# Redesigning a nanobody against RsfS

The target is ribosomal silencing factor RsfS from Egibacter rhizosphaerae: MPARRVLDEAAAAAAAKQGQDLRALDLAELLGLTDYFLLLSATSERQLSTILDEVERRVREIGRRPDRREGTADSGWVVIDYGDVVVHAFLEEQRGFYALERLWADAPDVPLAVSASAR

The starting nanobody, numbered sequentially along its chain, is: QVQLVETGGGLVQPGGSLRLSCTASGFTGTILLMTWYRQAPGKQRELVAVIITVRGITNYTDSVRGRFTISRDNTKNMVYLQMNSLKPEDTAVYYCNVNGSSSWGQGTQVTVSS

Predicted structure:
């Protein structure tokens, strides 16, 4: 299954559960194995868990399972690692979200049909 | 309480090498991101290098790319910065950070001079 399909399905899942500030970064030239980061925010631990469950459910429907899931909703930062796509989900108050975007500021944005700014 | 301890700084001639180490302790939860910053006197603290623990994904500020290498011990909460081909402009106090935390250690001084 292409990495772009995994990215788009994960983003659609997050948007369906009201995920905020969705951004995708194209890292293919910078990282050999990982093609995309998907960044998103949630307003509560419950919403964060709901978003992550929906992401895993929809991506499983296209035949992909994560290599790992690290962090917890109550810690405010969770990673779902598919290898070629890495999903970073934050509570809004987590500063790591902005630091992560600045760390890869030169990576091109990937257009998403469900951009958080269009919501 | 989060504690960060940086070591390995020192005085070195231009072109020399140093290896910095950082130990993180006293935090709860999973470490997902480790970073090195530096601050020269009178300047703002600036990013040097980052590693995301999940896949060991790294990035660097342009001024050190190709000369510095960030790495971590997968079994410990330690991060390293190998600094090669050091230049006088690399002179600074170096700090590590975990998960973008507001907690900072004392740093370790690196001085590159003849």
């Amino acid at each position: 299954m292409p990495a772009r399909r995994v990215l788009d399905e994960a983003a659609a899942a997050a948007a369906a559960k009201q995920g905020q500030d969705l951004r995708a970064l194209d890292l293919a030239e910078l990282l050999g194995l990982t093609d995309y980061f998907l960044l998103l925010s949630a307003t509560s631990e419950r919403q964060l868990s709901t978003i992550l469950d929906e992401v895993e459910r929809r991506v499983r429907e296209i035949g992909r399972r994560p290599d790992r899931r690290e962090g917890t909703a109550d810690s405010g930062w969770v990673v779902i690692d598919y290898g070629d796509v890495v999903v970073h989900a934050f509570l809004e108050e987590q500063r790591g979200f902005y630091a992560l975007e600045r760390l890869w500021a030169d990576a091109p944005d990937v257009p998403l049909a469900v951009s958080a700014s269009a919501r | 309480q989060v504690q960060l301890v940086e070591t390995g700084g020192g005085l070195v001639q231009p072109g020399g090498s140093l290896r910095l180490s950082c130990t993180a302790s006293g935090f709860t939860g999973t470490i997902l991101l480790m970073t090195w910053y530096r601050q020269a006197p009178g300047k703002q603290r600036e990013l040097v290098a980052v590693i995301i623990t999940v896949r060991g994904i790294t990035n660097y500020t342009d001024s050190v790319r190709g000369r510095f290498t960030i790495s971590r011990d997968n079994t410990k909460n330690m991060v390293y910065l190998q600094m090669n081909s050091l230049k006088p402009e690399d002179t600074a106090v170096y700090y590590c950070n975990v998960n973008g935390s507001s907690s900072w250690g004392q740093g370790t001084q690196v001085t590159v001079s003849s």

Every structure and binding change here is a computer prediction, not a measurement.

## T53I

Is the effect of T53I on affinity positive, negative, or null? Negative, the prediction says. The binder's Thr53, in the CDR2 loop, only grazes the target's Glu70, and with isoleucine there the nanobody has no reliable placement. So faint a contact doesn't explain the loss. The starting design remains the baseline, the best so far.

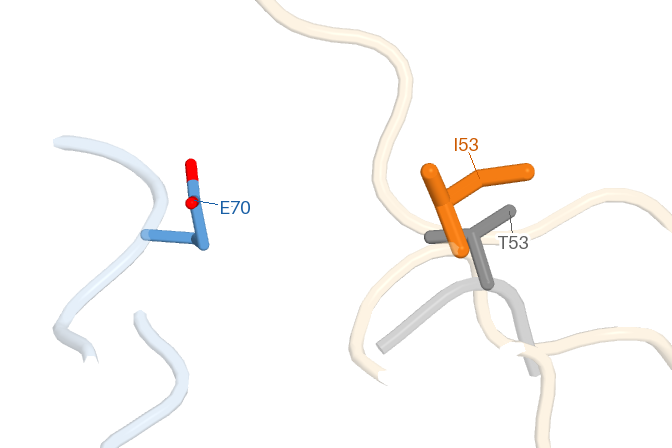
T53I near the target's Glu70, with the old side chain gray, the new one orange and target residues blue. In every panel, a dashed line is a polar contact in that particular model; the description keeps to bonds found in a majority of the models.

## L33F and N59Y

Should we worry that L33F and N59Y might wreck binding? Yes, binding is predicted to worsen. In the baseline, Leu33 of CDR1 rests on the target's Trp77 and Leu103, while Asn59 of CDR2 hydrogen-bonds to the Leu103 backbone and touches Trp104. The mutant cannot be placed confidently, perhaps because one or both new rings crowd the interface. Neither is kept.

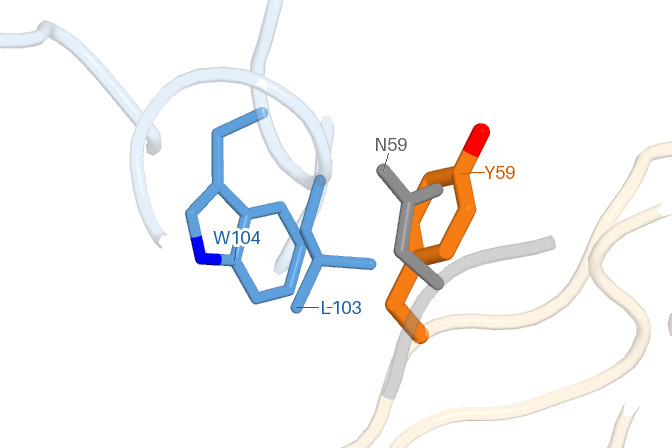
N59Y beside the target's Leu103 and Trp104.

## I52L and S102D

Would the nanobody bind better or worse after I52L and S102D? Far better, by prediction, and both join the baseline.

In CDR2, Ile52 contacts the target's Phe37, His88, Leu100 and Trp104; here leucine retains Phe37 and Trp104. Nearby, the binder's Val54 trades the target's Arg68 for Val86, and the binder's Arg55 no longer sits near Arg68's repelling charge. In CDR3, Asp102 just brushes the target's Arg95, where serine had no steady partner. CDR2 may be seating more comfortably, but the credit can't be divided.

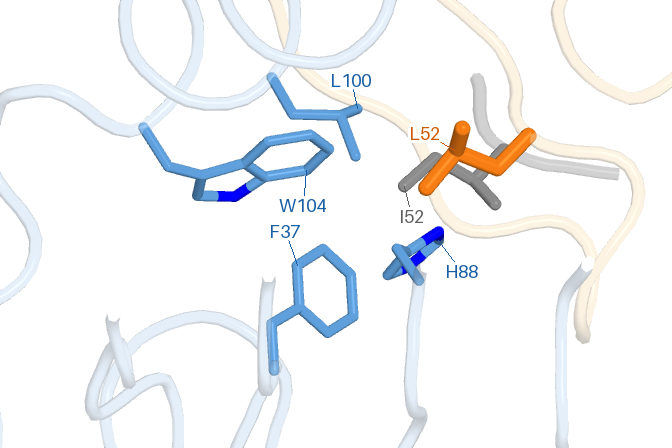
I52L among the target's Phe37, His88, Leu100 and Trp104.

## L33M

Does L33M raise affinity, lower it, or leave it alone? It is predicted to raise it, so Met33 carries forward. Both side chains lie against the target's Trp77, so the contacts don't explain the gain. Flexible methionine may simply fit the flat ring better.

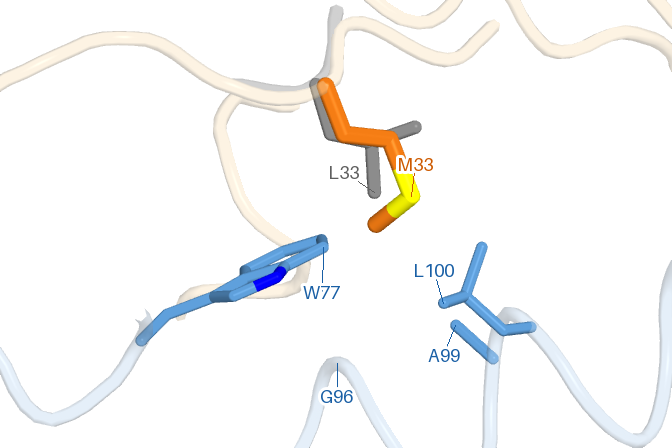
L33M with the target's Trp77, Gly96, Ala99 and Leu100.

## V54M

Is V54M cause for concern? Yes, predicted binding falls sharply, and valine stays. The binder's Val54 sits against the target's Val79, Asp81 and Val86. Methionine loses Val86 and reaches Arg68 and Glu70, so it may suffer from laying a nonpolar chain among charged groups.

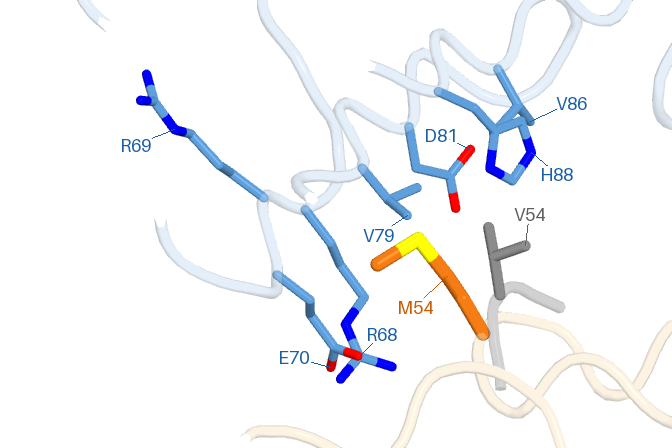
V54M with the target's Arg68, Glu70, Val79, Asp81 and Val86.

## L32T

Is binding better or worse after L32T? Worse, as modelled, so the baseline holds. Leu32 in CDR1 spans the target's Glu70, Trp77 and Val79, whereas threonine reaches only Trp77. The shorter, more polar side chain probably covers too little of this patch.

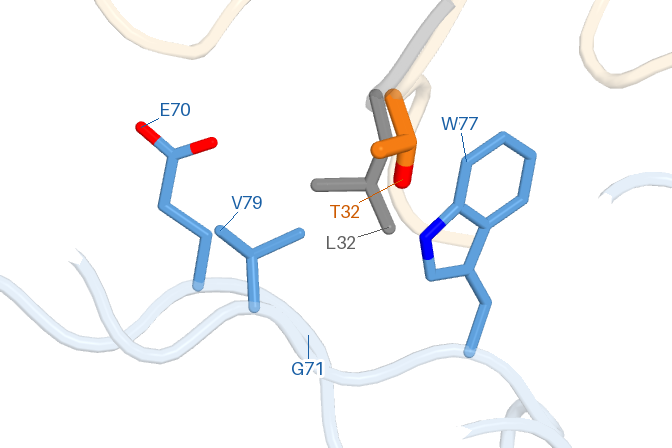
L32T facing the target's Glu70, Gly71, Trp77 and Val79.

## L52V and R55S

Is the combined effect of L52V and R55S positive, negative, or null? Strongly negative in the prediction, and both are dropped. The binder's Leu52 nestles against the target's Phe37, Trp104 and, in this comparison, Leu100. The binder's Arg55 forms salt bridges with the target's Asp67 and Asp81. Valine has less reach and serine has no charge, and either could be why the mutant lacks a convincing bound position.

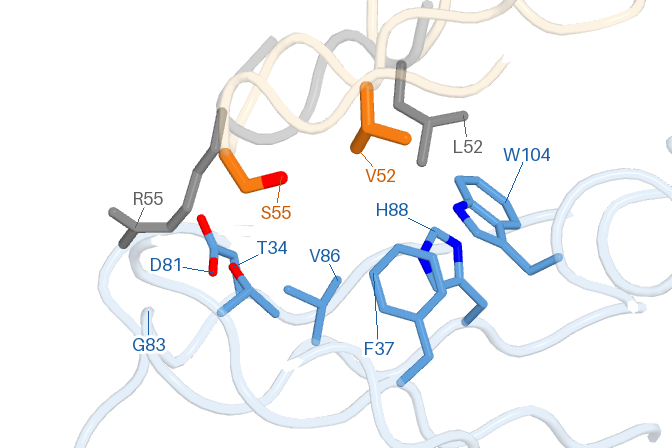
L52V and R55S with the target's Phe37, Asp81, Gly83 and Trp104.

## T30L and I57T

Should we fear for binding with T30L and I57T? Yes, it is expected to be much weaker, so neither stays.

The binder's position 30 touches the target's Gly71 either way. In CDR2, Ile57 meets the target's Leu31, Phe37 and Trp104, but threonine keeps only Leu31. The binder's Leu32 also loses the target's Glu70 and Val79. Lost aromatic contact is a plausible cause, though T30L may contribute.

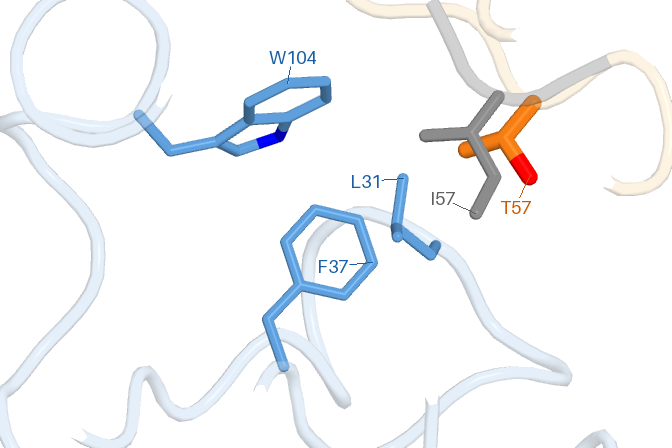
I57T beside the target's Leu31, Phe37 and Trp104.

## V54S and N99S

Would the nanobody bind more tightly or more weakly after V54S and N99S? Far more weakly, the model predicts, and the baseline is unchanged.

The binder's Ser54 hydrogen-bonds to the target's Asp81 but gives up valine's contacts with Val79 and Val86. Position 99, in CDR3, still touches the target's Trp77. The whole nanobody shifts, making some new contacts while its Leu32 leaves the target's Trp77 and its Leu52 leaves Trp104. The gains apparently don't repay the lost hydrophobic packing.

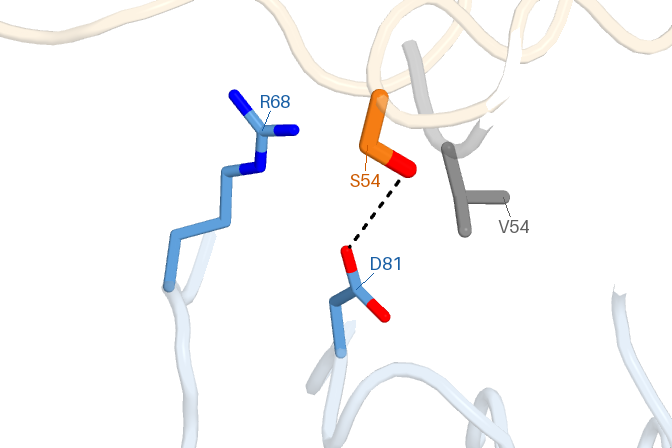
V54S near the target's Arg68 and Asp81, with the old binder overlaid on the new pose.

## V54L

Does V54L help affinity, hurt it, or do nothing? It is predicted to hurt, so valine remains. Leucine keeps the target's Asp81 and Val86 but loses Val79. Next door, the binder's Arg55 gains a hydrogen bond to the target's Thr34, but loses its Asp67 salt bridge and approaches the positive Arg68. Leucine's shape may be nudging the loop out of place.

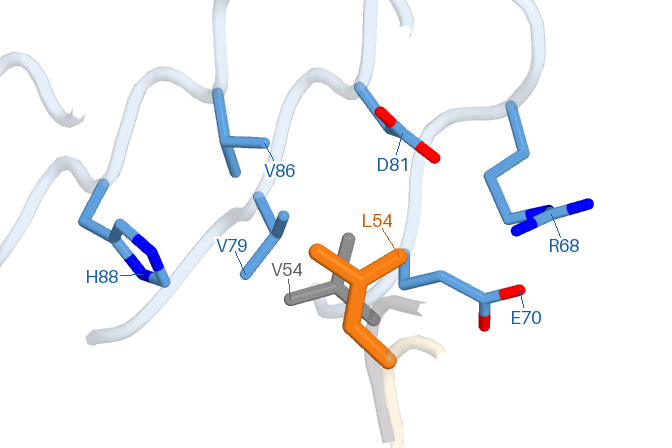
V54L with the target's Arg68, Val79, Asp81 and Val86.

## V50Y and R55T

Might V50Y and R55T damage binding? Yes, the predicted loss is large, and both are discarded. In the baseline, Val50 of CDR2 leans on the target's Leu103 and Trp104, and Arg55 pairs with the target's Asp67 and Asp81. The mutant yields no trustworthy complex. Tyrosine's bulk, the missing positive charge, or both could be responsible.

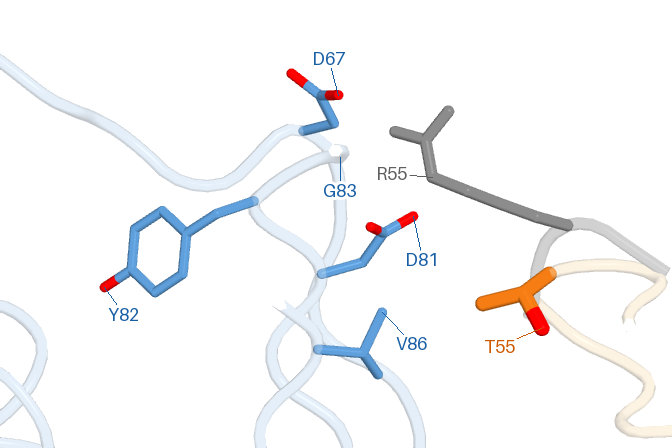
R55T near the target's Asp67, Asp81 and Gly83, with the mutant overlaid on the baseline's pose.

## R55N

Does the nanobody bind better or worse with R55N? Worse, by prediction, so arginine stays. Asparagine hydrogen-bonds to the target's Arg68 and Asp81, but cannot reproduce the salt bridges to Asp67 and Asp81, and it loses Gly83. This lone replacement suggests that the acidic patch rewards charge and reach over polarity alone.

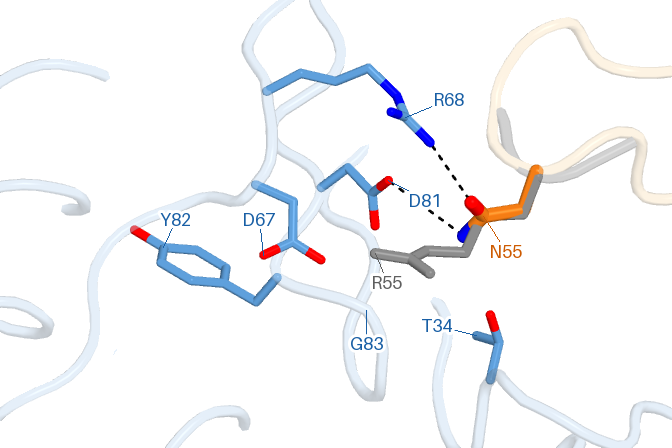
R55N with the target's Asp67, Arg68, Asp81 and Gly83.

## G100K and S101D

Is the effect of G100K and S101D positive, negative, or null? Positive, as computed, and this mutant becomes the baseline.

Gly100 in CDR3 only skims the target's Arg95. Lysine lies along the target's Phe97 and Tyr98 and hydrogen-bonds to their backbones, a role that suits a long carbon chain with a polar tip. The binder's Met33 also gains Tyr98, and its Asn59 bonds to the target's Asp106. The binder's position 101 has no steady partner before or after, though an indirect contribution is possible.

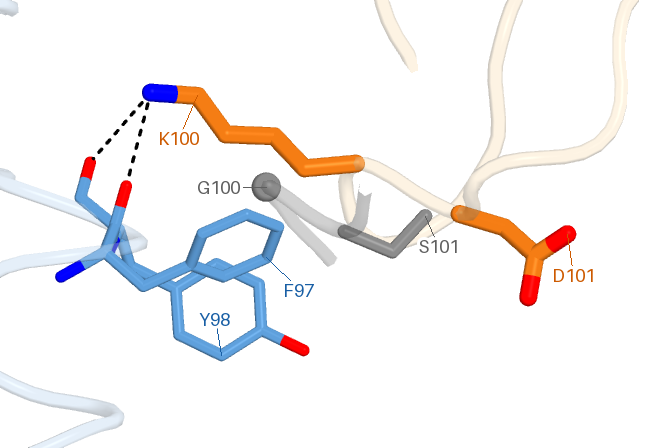
G100K and S101D near the target's Phe97 and Tyr98.

## N99T

Should N99T worry us? Yes, modelled binding weakens, and asparagine is retained. The binder's Asn99 now makes a backbone hydrogen bond with the target's Tyr98, while threonine only brushes Trp77, Phe97 and Tyr98. The binder's Lys100 and Asn59 also lose their newly gained hydrogen bonds. Threonine branches close to the backbone, which may reshape CDR3.

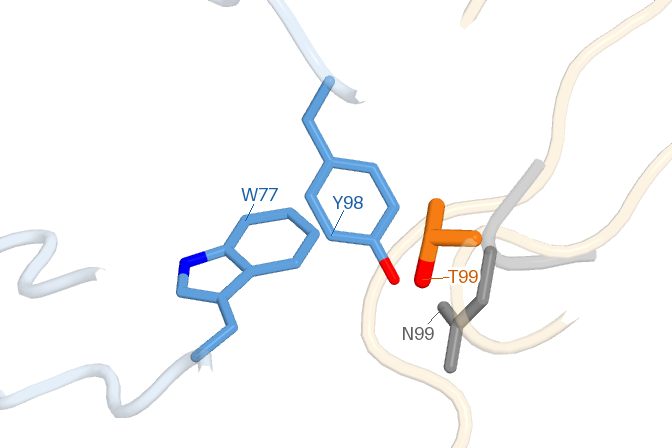
N99T beside the target's Trp77 and Tyr98.

## L32V and V54K

Would binding be better or worse after L32V and V54K? Much worse, the prediction says, so the baseline stands. The binder's Leu32 covers the target's Glu70, Gly71, Trp77 and Val79, but valine scarcely reaches the last two. The binder's Lys54 abandons the target's Val79, Asp81 and Val86 without finding a stable partner, and the nanobody shifts. Loosening either loop could account for the drop.

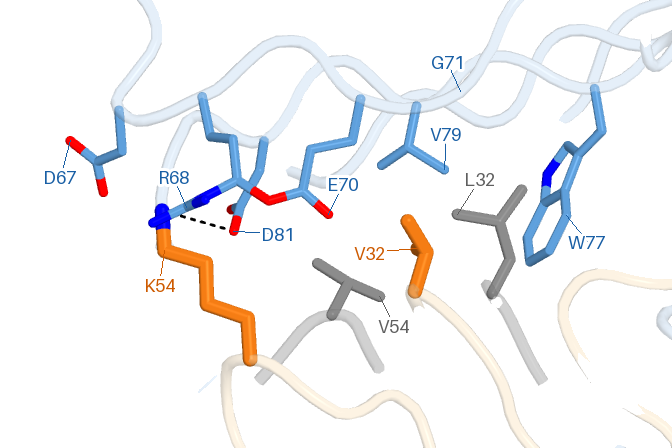
L32V and V54K with the target's Glu70, Gly71, Trp77, Val79 and Asp81.

## V54R and N59H

Do V54R and N59H move affinity up, down, or nowhere? Up, according to the prediction, and both are kept.

The binder's Arg54 leaves valine's site to lie along the target's Arg68 and Glu70, making a backbone hydrogen bond with Glu70 despite Arg68's like charge. The binder's Thr53 takes over contact with the target's Val79, though the binder's Arg55 loses Asp67. His59 preserves asparagine's bond to the target's Leu103 backbone and its Trp104 contact, giving up Asp106 but adding packing against Leu103. Either replacement could drive the gain.

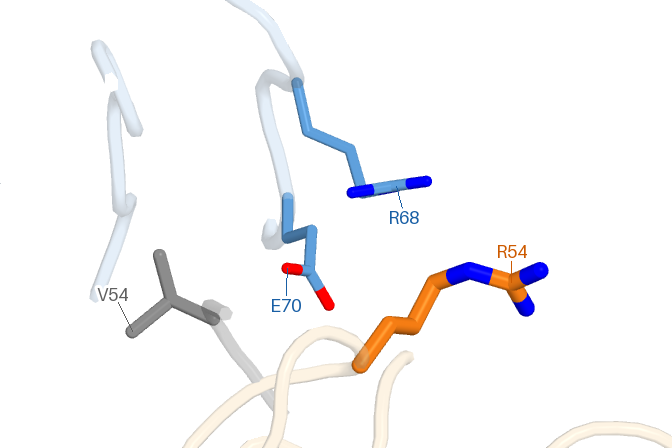
V54R beside the target's Arg68 and Glu70, with the old binder overlaid on the new pose.

## I52L, S102D, L33M, G100K, S101D, V54R and N59H together

The best design overall has a confidently modelled interface and is predicted to bind far better than the start: QVQLVETGGGLVQPGGSLRLSCTASGFTGTILMMTWYRQAPGKQRELVAVILTRRGITHYTDSVRGRFTISRDNTKNMVYLQMNSLKPEDTAVYYCNVNKDDSWGQGTQVTVSS

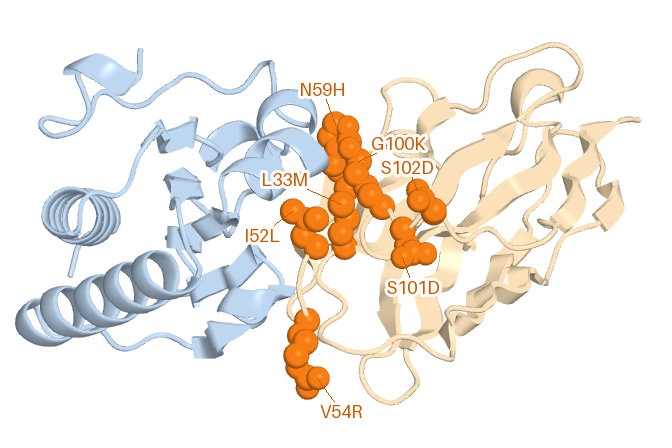
The whole final complex, with RsfS pale blue, the nanobody pale orange and the replaced side chains as orange spheres.

## What RsfS wants from a binder

The predictions favor hydrophobic cover on two patches. The binder's Leu32 and Met33 cover the target's Trp77 and its neighbors, while the binder's Val50, Leu52 and Ile57 cover the surface around the target's Phe37, Leu103 and Trp104. Mutants with shorter side chains at binder positions 32, 52 or 57, or aromatic rings at 33 or 50, fare worse, although only L32T is tested alone.

They also favor particular polar anchors: Arg55 for the target's Asp81, asparagine or histidine at 59 for the target's Leu103 backbone, and Asn99 with a long Lys100 for the target's Phe97 and Tyr98. They argue against removing the charge at 55, and against T53I and N99T.

The binder's position 54 needs the most care. Valine is predicted to beat leucine and methionine, and mutants carrying serine or lysine do badly alongside a second replacement. Arginine is favored in the company of His59, so the predictions support that pair rather than positive charge in general.